# Shaping a minibinder for a helical face of Chitinophaga sigma-70

The site on RNA polymerase subunit sigma-70 from Chitinophaga posed a mixed chemical problem. Its helices presented aromatic rings, a methionine and a proline right beside acidic side chains, with small residues leaving stretches of backbone accessible. A binder had to cover the nonpolar surface while finding partners for the polar groups around it.

Target sequence, possibly a single domain of the protein: MKTEQQLVEQAKSDPNAFGELYDQYYSKIFNYAFRITGDYVIACDIAAETFMKAFTKINSFQWKGISVSSWFFKIATNELNQYFRSKKYTSTSLTELGAVENTSGYKHFSDETNDTISRIYMTEDFKRVQQLLQSLPPDYQKVIALKYFEEMSIKEISEIMGKKEGTIKSLISRGIDRLRQSL

Starting sequence of the 73-residue minibinder: MPRNIKIHAEFLYLYDPDNPKMRELLELAEEAVEAYNRGDEERYKRKAKEVVELYKKLGLEYYAEKLERELSQ

Predicted starting complex, target first:
Amino acid sequence: MKTEQQLVEQAKSDPNAFGELYDQYYSKIFNYAFRITGDYVIACDIAAETFMKAFTKINSFQWKGISVSSWFFKIATNELNQYFRSKKYTSTSLTELGAVENTSGYKHFSDETNDTISRIYMTEDFKRVQQLLQSLPPDYQKVIALKYFEEMSIKEISEIMGKKEGTIKSLISRGIDRLRQSL
Amino acid sequence: MPRNIKIHAEFLYLYDPDNPKMRELLELAEEAVEAYNRGDEERYKRKAKEVVELYKKLGLEYYAEKLERELSQ
Repeated sequence: MKTEQQLVEQAKSDPNAFGELYDQYYSKIFNYAFRITGDYVIACDIAAETFMKAFTKINSFQWKGISVSSWFFKIATNELNQYFRSKKYTSTSLTELGAVENTSGYKHFSDETNDTISRIYMTEDFKRVQQLLQSLPPDYQKVIALKYFEEMSIKEISEIMGKKEGTIKSLISRGIDRLRQSL
Repeated sequence: MPRNIKIHAEFLYLYDPDNPKMRELLELAEEAVEAYNRGDEERYKRKAKEVVELYKKLGLEYYAEKLERELSQ
């Protein structure tokens, strides 16, 4: 069986190996972006840009104690941060209103992917948790998503978000408290 | 998944942008997605099969095999 490290090294020169990496992580990256943005179209764009950037950077990727999984999530988090900066500076834009008024993220899910449709139908409580997550400030959303949906360690989240482990622990604790207050 | 056809063609194009067959691949993938979005299943299947054949010619067996499985569903 090919190790993840072997697959990453092959992907530097073999697009077939990169395709395997893409398929292993696409749904995880998409779901992460969607939990944060609440917008299917924006989550698709975040995921696509994540893998386009990963492809252009994988030739220079060095195995230095960070997993390729954490590396993909770090790129995705950077794309999410850029999205929120643009949204903050583009106050009343139609794009911002469209993202906020995505009344049918479920519907867009249904039109684009069978795996996404299946997850929605199987987890009505998950849909409610996702809506509550979206009410949190972005840093809380990211740490909760990474910790509990992607099952990342505190160290991994620290590397992904570029924040100290103590800060990550505090954000998780406060994020959970806010979710409890909202039912 | 029709979105995968286009995304795959896009990063494969960046892998070897000087290869005219990579541009052909991207154009075919875009046509396949367009046909799918219009509900033209016959044209989608025709274009997707052209994509499979081009994958095979380019040594992109992973992508060819995956798309063939999707088309047989």

All structures and effects on binding described here came from computation, and none was measured in an experiment.

In the starting model, binder helix 1 lay along the target's P15, F18, Y22, M52 and F55. Binder helix 4 and the loop before it met the target's P15, N16, G19, E20 and D23. A script chose the substitutions, and each variant was compared with the parent sequence, meaning the highest-ranked design at that point.

## K66F

Replacing binder K66 with phenylalanine was predicted to impair binding. The lysine, in helix 4, had rested against the target's D23 and formed a salt bridge with it. The variant could not be placed reliably on the target, so its contacts were unknown. Probably an uncharged ring was a poor partner for the carboxylate, and K66 was retained.

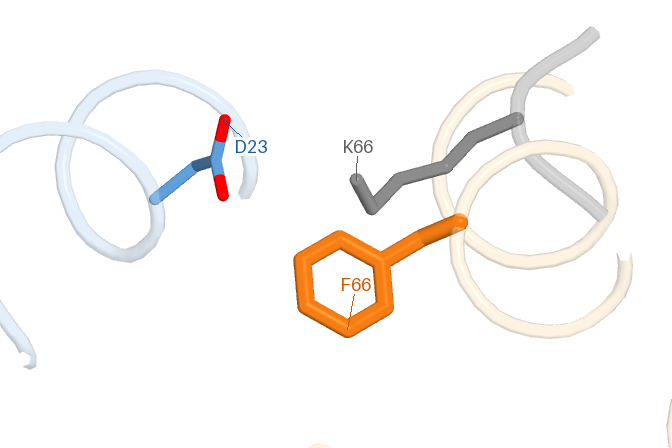
K66F beside target D23, with the old side chain in gray, the new one in orange and the target in blue. The close-ups each come from a single predicted structure, whose polar contacts are dashed; the discussion ignores those that don't recur across predictions.

## Y63L

The Y63L variant ranked far lower than the parent sequence. Binder Y63, also in helix 4, had covered the target's P15 and G19 and hydrogen-bonded to the backbone of both. With leucine, no dependable binding mode emerged. Leucine is shorter and has no hydroxyl, so it presumably could not reproduce that combination of flat contact and hydrogen bonding. Tyrosine stayed.

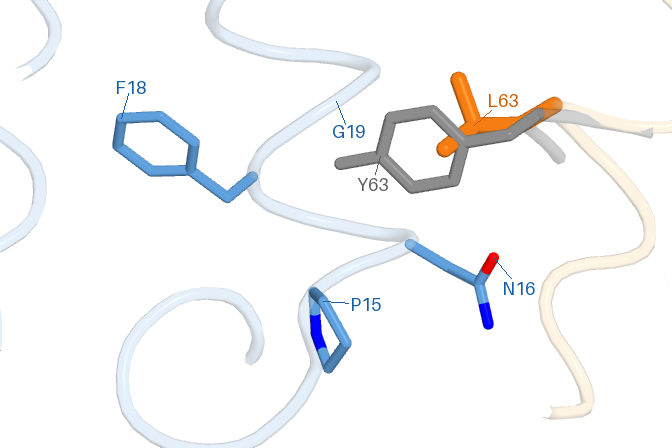
Y63L laid onto the earlier design's pose, with target P15, N16, F18 and G19.

## G59A

G59A was predicted to be harmless but brought no gain. This binder loop residue hydrogen-bonded to the target's N16 through its backbone, and alanine did the same. The added methyl group apparently fitted without finding anything useful to touch, and the parent sequence kept glycine.

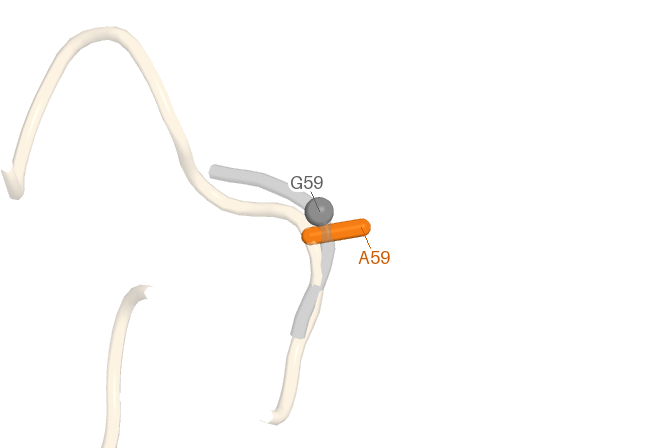
G59A, with no target residue close enough to be drawn.

## E10T

Threonine in place of binder E10 was predicted to diminish binding. The glutamate, in helix 1, had leaned on the target's M52, whereas the variant's position on the target was uncertain. A short, β-branched residue may have offered less reach or suited the helix less well, though the contacts could not establish either cause. The substitution was dropped.

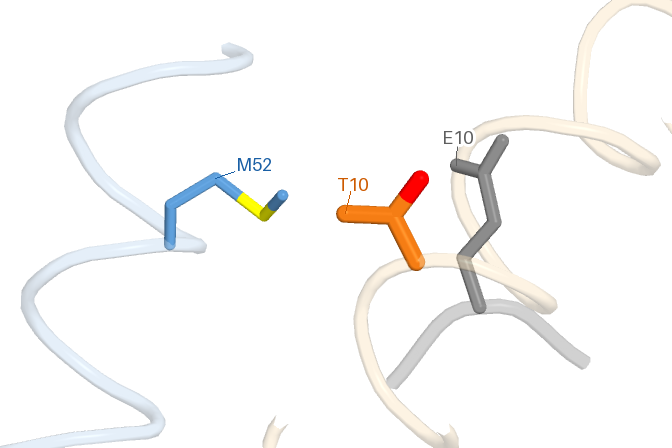
E10T next to target M52.

## Y15W and Y62M

Together, Y15W and Y62M were predicted to impair binding severely. Binder Y15, in helix 1, had touched the target's S13, P15 and F55 and hydrogen-bonded to the S13 backbone. Binder Y62, in helix 4, had stretched across the target's N16, G19, E20 and D23, hydrogen-bonding to D23 and, through its own backbone, to N16.

The variant yielded no trustworthy complex. Both substitutions removed a hydroxyl and changed the side chain's shape, so either or both could have been responsible. Neither was kept.

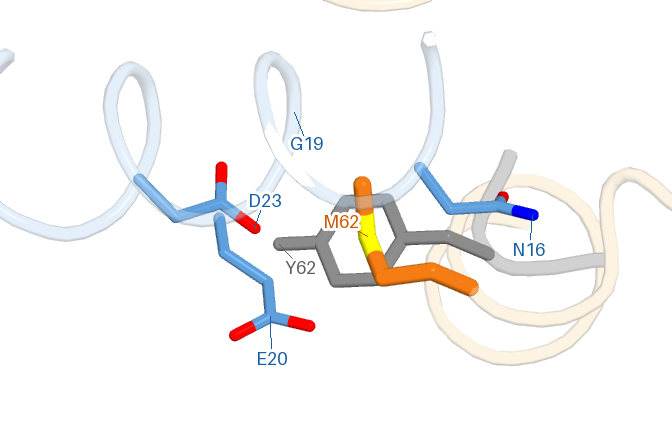
Y62M with target N16, G19, E20 and D23.

## I7Q and F11I

The variant combining I7Q and F11I in binder helix 1 ranked higher. I7 had only grazed the target's Y22. Glutamine lay against Y22 and A48 and hydrogen-bonded to Y22 and the A48 backbone. At binder position 11, phenylalanine had contacted the target's F18 and F55, while isoleucine kept those contacts and also reached Y22 and M52.

The binder shifted as well, bringing its Y15 against the target's D14 and F18 and into a hydrogen bond with the target's A11 backbone. The smaller isoleucine may have let the helix settle while glutamine satisfied nearby polar groups, but their contributions were not separated. Both entered the parent sequence.

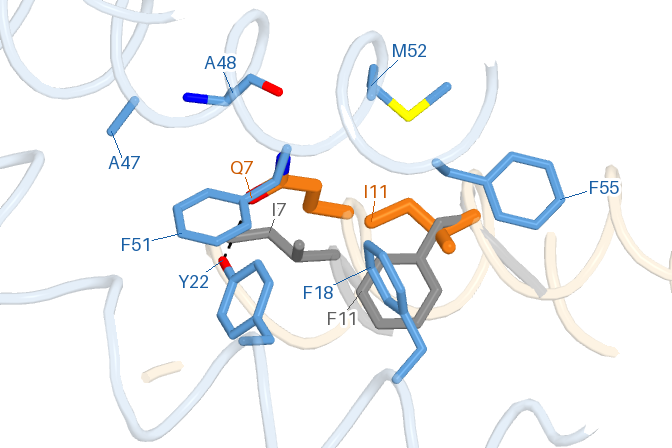
F11I and I7Q among target F18, Y22, A47, A48, F51, M52 and F55.

## Y63L with Q7 and I11 in place

Made in the updated parent sequence, Y63L again ranked much lower. Binder Y63 had kept its contacts and backbone-directed hydrogen bonds at the target's P15 and G19, and the leucine variant again lacked a credible pose. The changes in helix 1 evidently did not make up for losing this tyrosine, which remained.

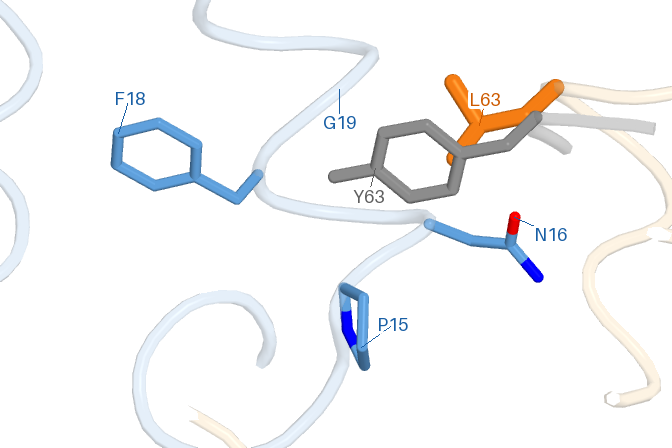
Y63L with target P15, N16, F18 and G19.

## Y62E

Glutamate at binder position 62 was predicted to be very harmful. Tyrosine had spanned the target surface from N16 to D23, and the model could not settle on a placement for the variant. The substitution removed a broad ring and a likely hydrogen-bond donor to D23, and it introduced negative charge where the target already carried E20 and D23. Lost contact and repulsion could both have contributed. Y62 was retained.

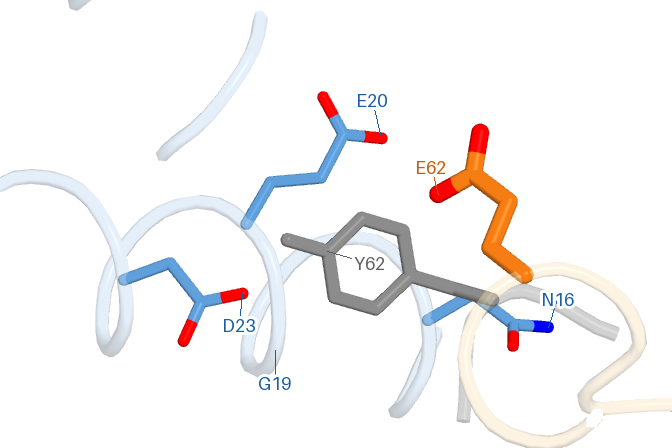
Y62E laid onto the earlier design's pose, with target N16, G19, E20 and D23.

## H8Q

H8Q was predicted to improve binding. Histidine and glutamine both rested on the target's Y22 from binder helix 1. The differences appeared in the binder's N-terminal loop, where N4 gained contact with the target's Y26 and R3 left the target's C44. A flexible amide may have allowed this end to sit more comfortably, although the contacts at position 8 did not explain the gain. Q8 was carried forward.

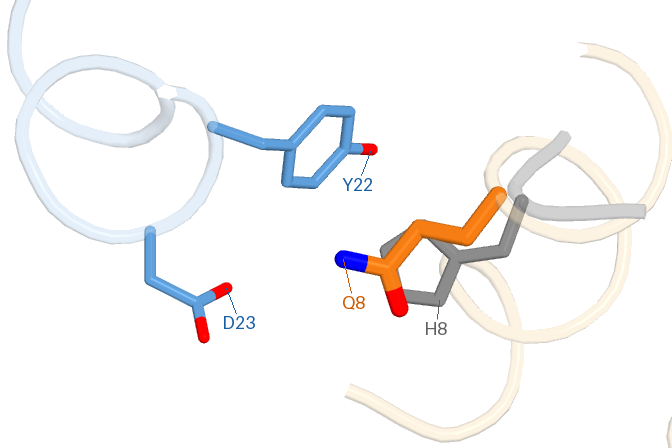
H8Q near target Y22 and D23.

## E61T

Changing binder E61 to threonine left the ranking essentially unchanged. Both residues, at the start of helix 4, hydrogen-bonded to the target's N16 through the backbone. As at position 59, this suggested that main-chain placement mattered more than the side chain. The parent sequence kept E61.

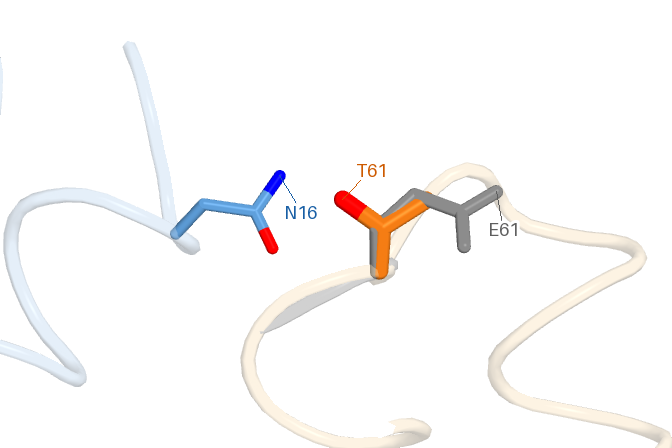
E61T near target N16, with the old binder laid onto the new pose.

## Q7E

The Q7E variant ranked lower. Binder Q7 had lain against the target's Y22 and A48, hydrogen-bonding to Y22 and the A48 backbone. Glutamate preserved the Y22 hydrogen bond and the A48 contact, but lost the backbone bond and the close fit against Y22.

The two side chains are nearly the same size, but a charged carboxylate cannot donate a hydrogen bond to a backbone carbonyl. The comparison therefore pointed to the value of the neutral amide, and Q7 stayed.

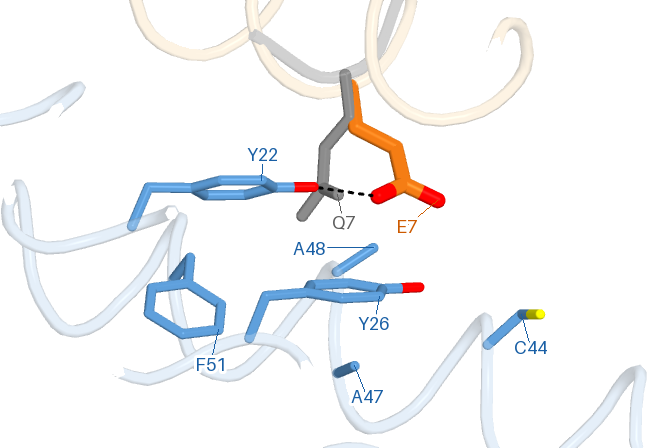
Q7E with target Y22, Y26, C44, A47, A48 and F51.

## A29V

A29V, in binder helix 2, was predicted to boost binding. Neither alanine nor valine made persistent contact with the target. Elsewhere, binder R3 reached the target's Y26 and binder Q8 gained a hydrogen bond to the target's D23. Binder I11 lost a contact with the target's F51, and binder K66 no longer lay closely against D23, though its salt bridge survived.

The effect was presumably indirect, perhaps through altered packing within the binder, and the contacts did not reveal how it arose. V29 joined the parent sequence.

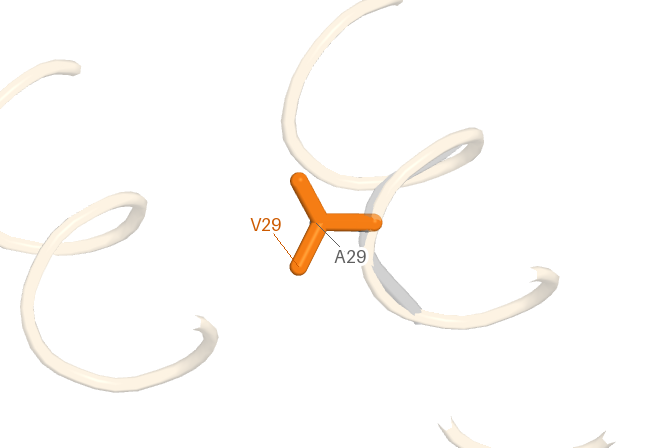
A29V with the old binder laid onto the new pose and no target residue close enough to be drawn.

## Q8D and L14T

Pairing Q8D with L14T in binder helix 1 was predicted to diminish binding sharply. Q8 had rested on the target's Y22 and hydrogen-bonded to D23, whereas aspartate only brushed Y22 and lost that bond. Binder L14 had covered the target's M52 and F55, but threonine reached only F55. Binder N4 also lost the target's Y26.

A negative charge near D23 and reduced nonpolar coverage were both plausible causes. Neither substitution was tested alone, and both were discarded.

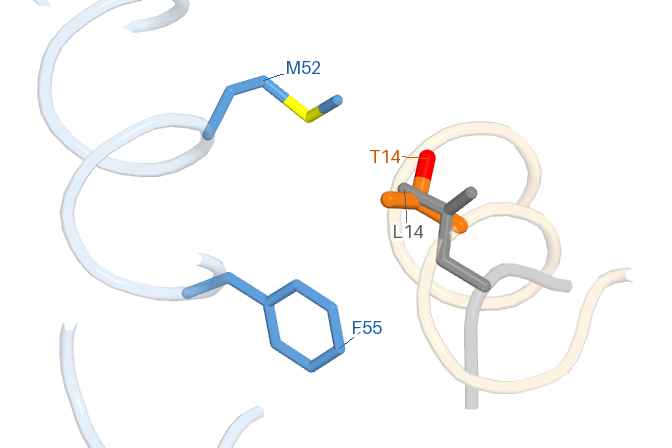
L14T beside target M52 and F55.

## N4A

Trimming binder N4 to alanine was predicted to be harmful. From the N-terminal loop, asparagine had contacted the target's Y22 and Y26, while alanine retained only a glancing touch on Y22. Binder R3 also moved from the target's Y26 back to C44. The asparagine seemed to help hold the loop against the tyrosines, and it was kept.

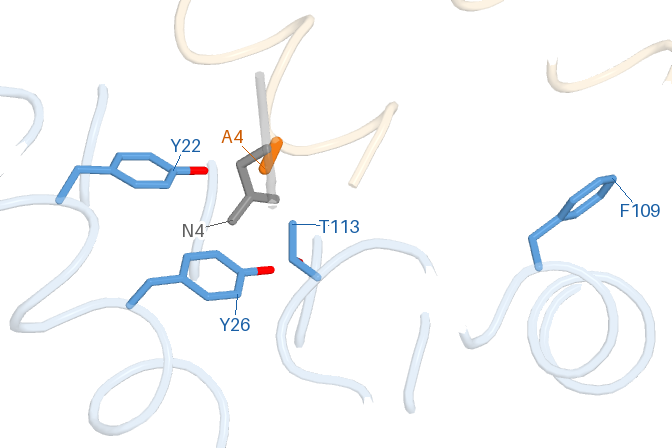
N4A with target Y22, Y26, F109 and T113.

## L12M

With L12M, the design ranked about level with the parent sequence. Leucine in binder helix 1 had sat against the target's P15, which methionine scarcely reached, and binder L14 lost contact with the target's M52. These losses apparently cost little, but methionine offered no advantage and L12 remained.

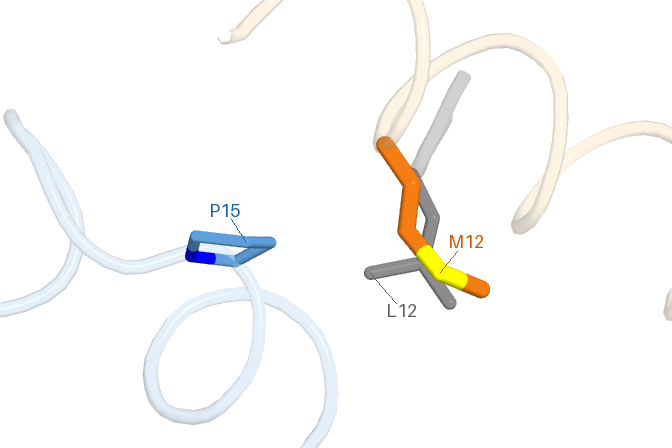
L12M next to target P15.

## E10Y and Y63L

The combination of E10Y and Y63L ranked far lower. By this stage binder E10 had no consistent target contact, while binder Y63 still covered the target's P15 and G19 and hydrogen-bonded to their backbone. The variant could not be positioned with confidence. Y63L alone had already caused large predicted losses and could account for this one, leaving the effect of E10Y unresolved. Neither was adopted.

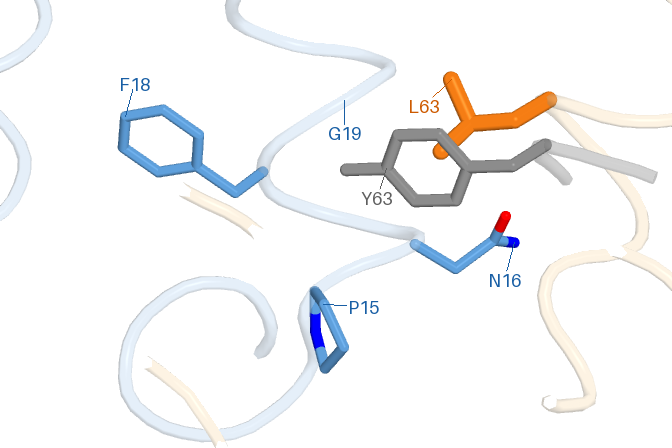
Y63L shown with target P15, N16, F18 and G19.

## The final design

The best design overall carried I7Q, H8Q, F11I and A29V. It ranked far higher than the starting sequence, and its interface was predicted with confidence.

Final sequence: MPRNIKQQAEILYLYDPDNPKMRELLELVEEAVEAYNRGDEERYKRKAKEVVELYKKLGLEYYAEKLERELSQ

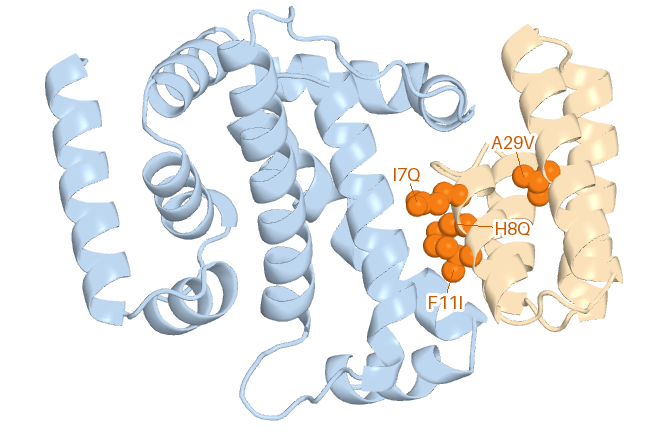
The whole final complex, with the target in pale blue, the binder in pale orange and the side chains that differ from the start as orange spheres.

## What the predictions favored at this site

The predictions favored tyrosines at binder positions 62 and 63, laying rings over the surface around the target's G19 and hydrogen-bonding to D23 and exposed backbone. Leucine at 63 and glutamate at 62 were the clearest single substitutions to avoid. The target's D23 was better matched by lysine than phenylalanine at binder position 66.

Along helix 1, the favored design placed neutral amides at binder positions 4, 7 and 8 around the target's Y22. Alanine at 4, glutamate at 7 and threonine at 10 each ranked lower. Binder I11, L14 and Y15 covered the target's nonpolar F18, M52 and F55, with Y15 also bonding to the backbone, although these positions were changed only in pairs.

Binder positions 59 and 61 bound the target's N16 through their main chain and tolerated the replacements tried, and position 12 accepted methionine. Away from the interface, the predictions preferred valine to alanine at binder position 29.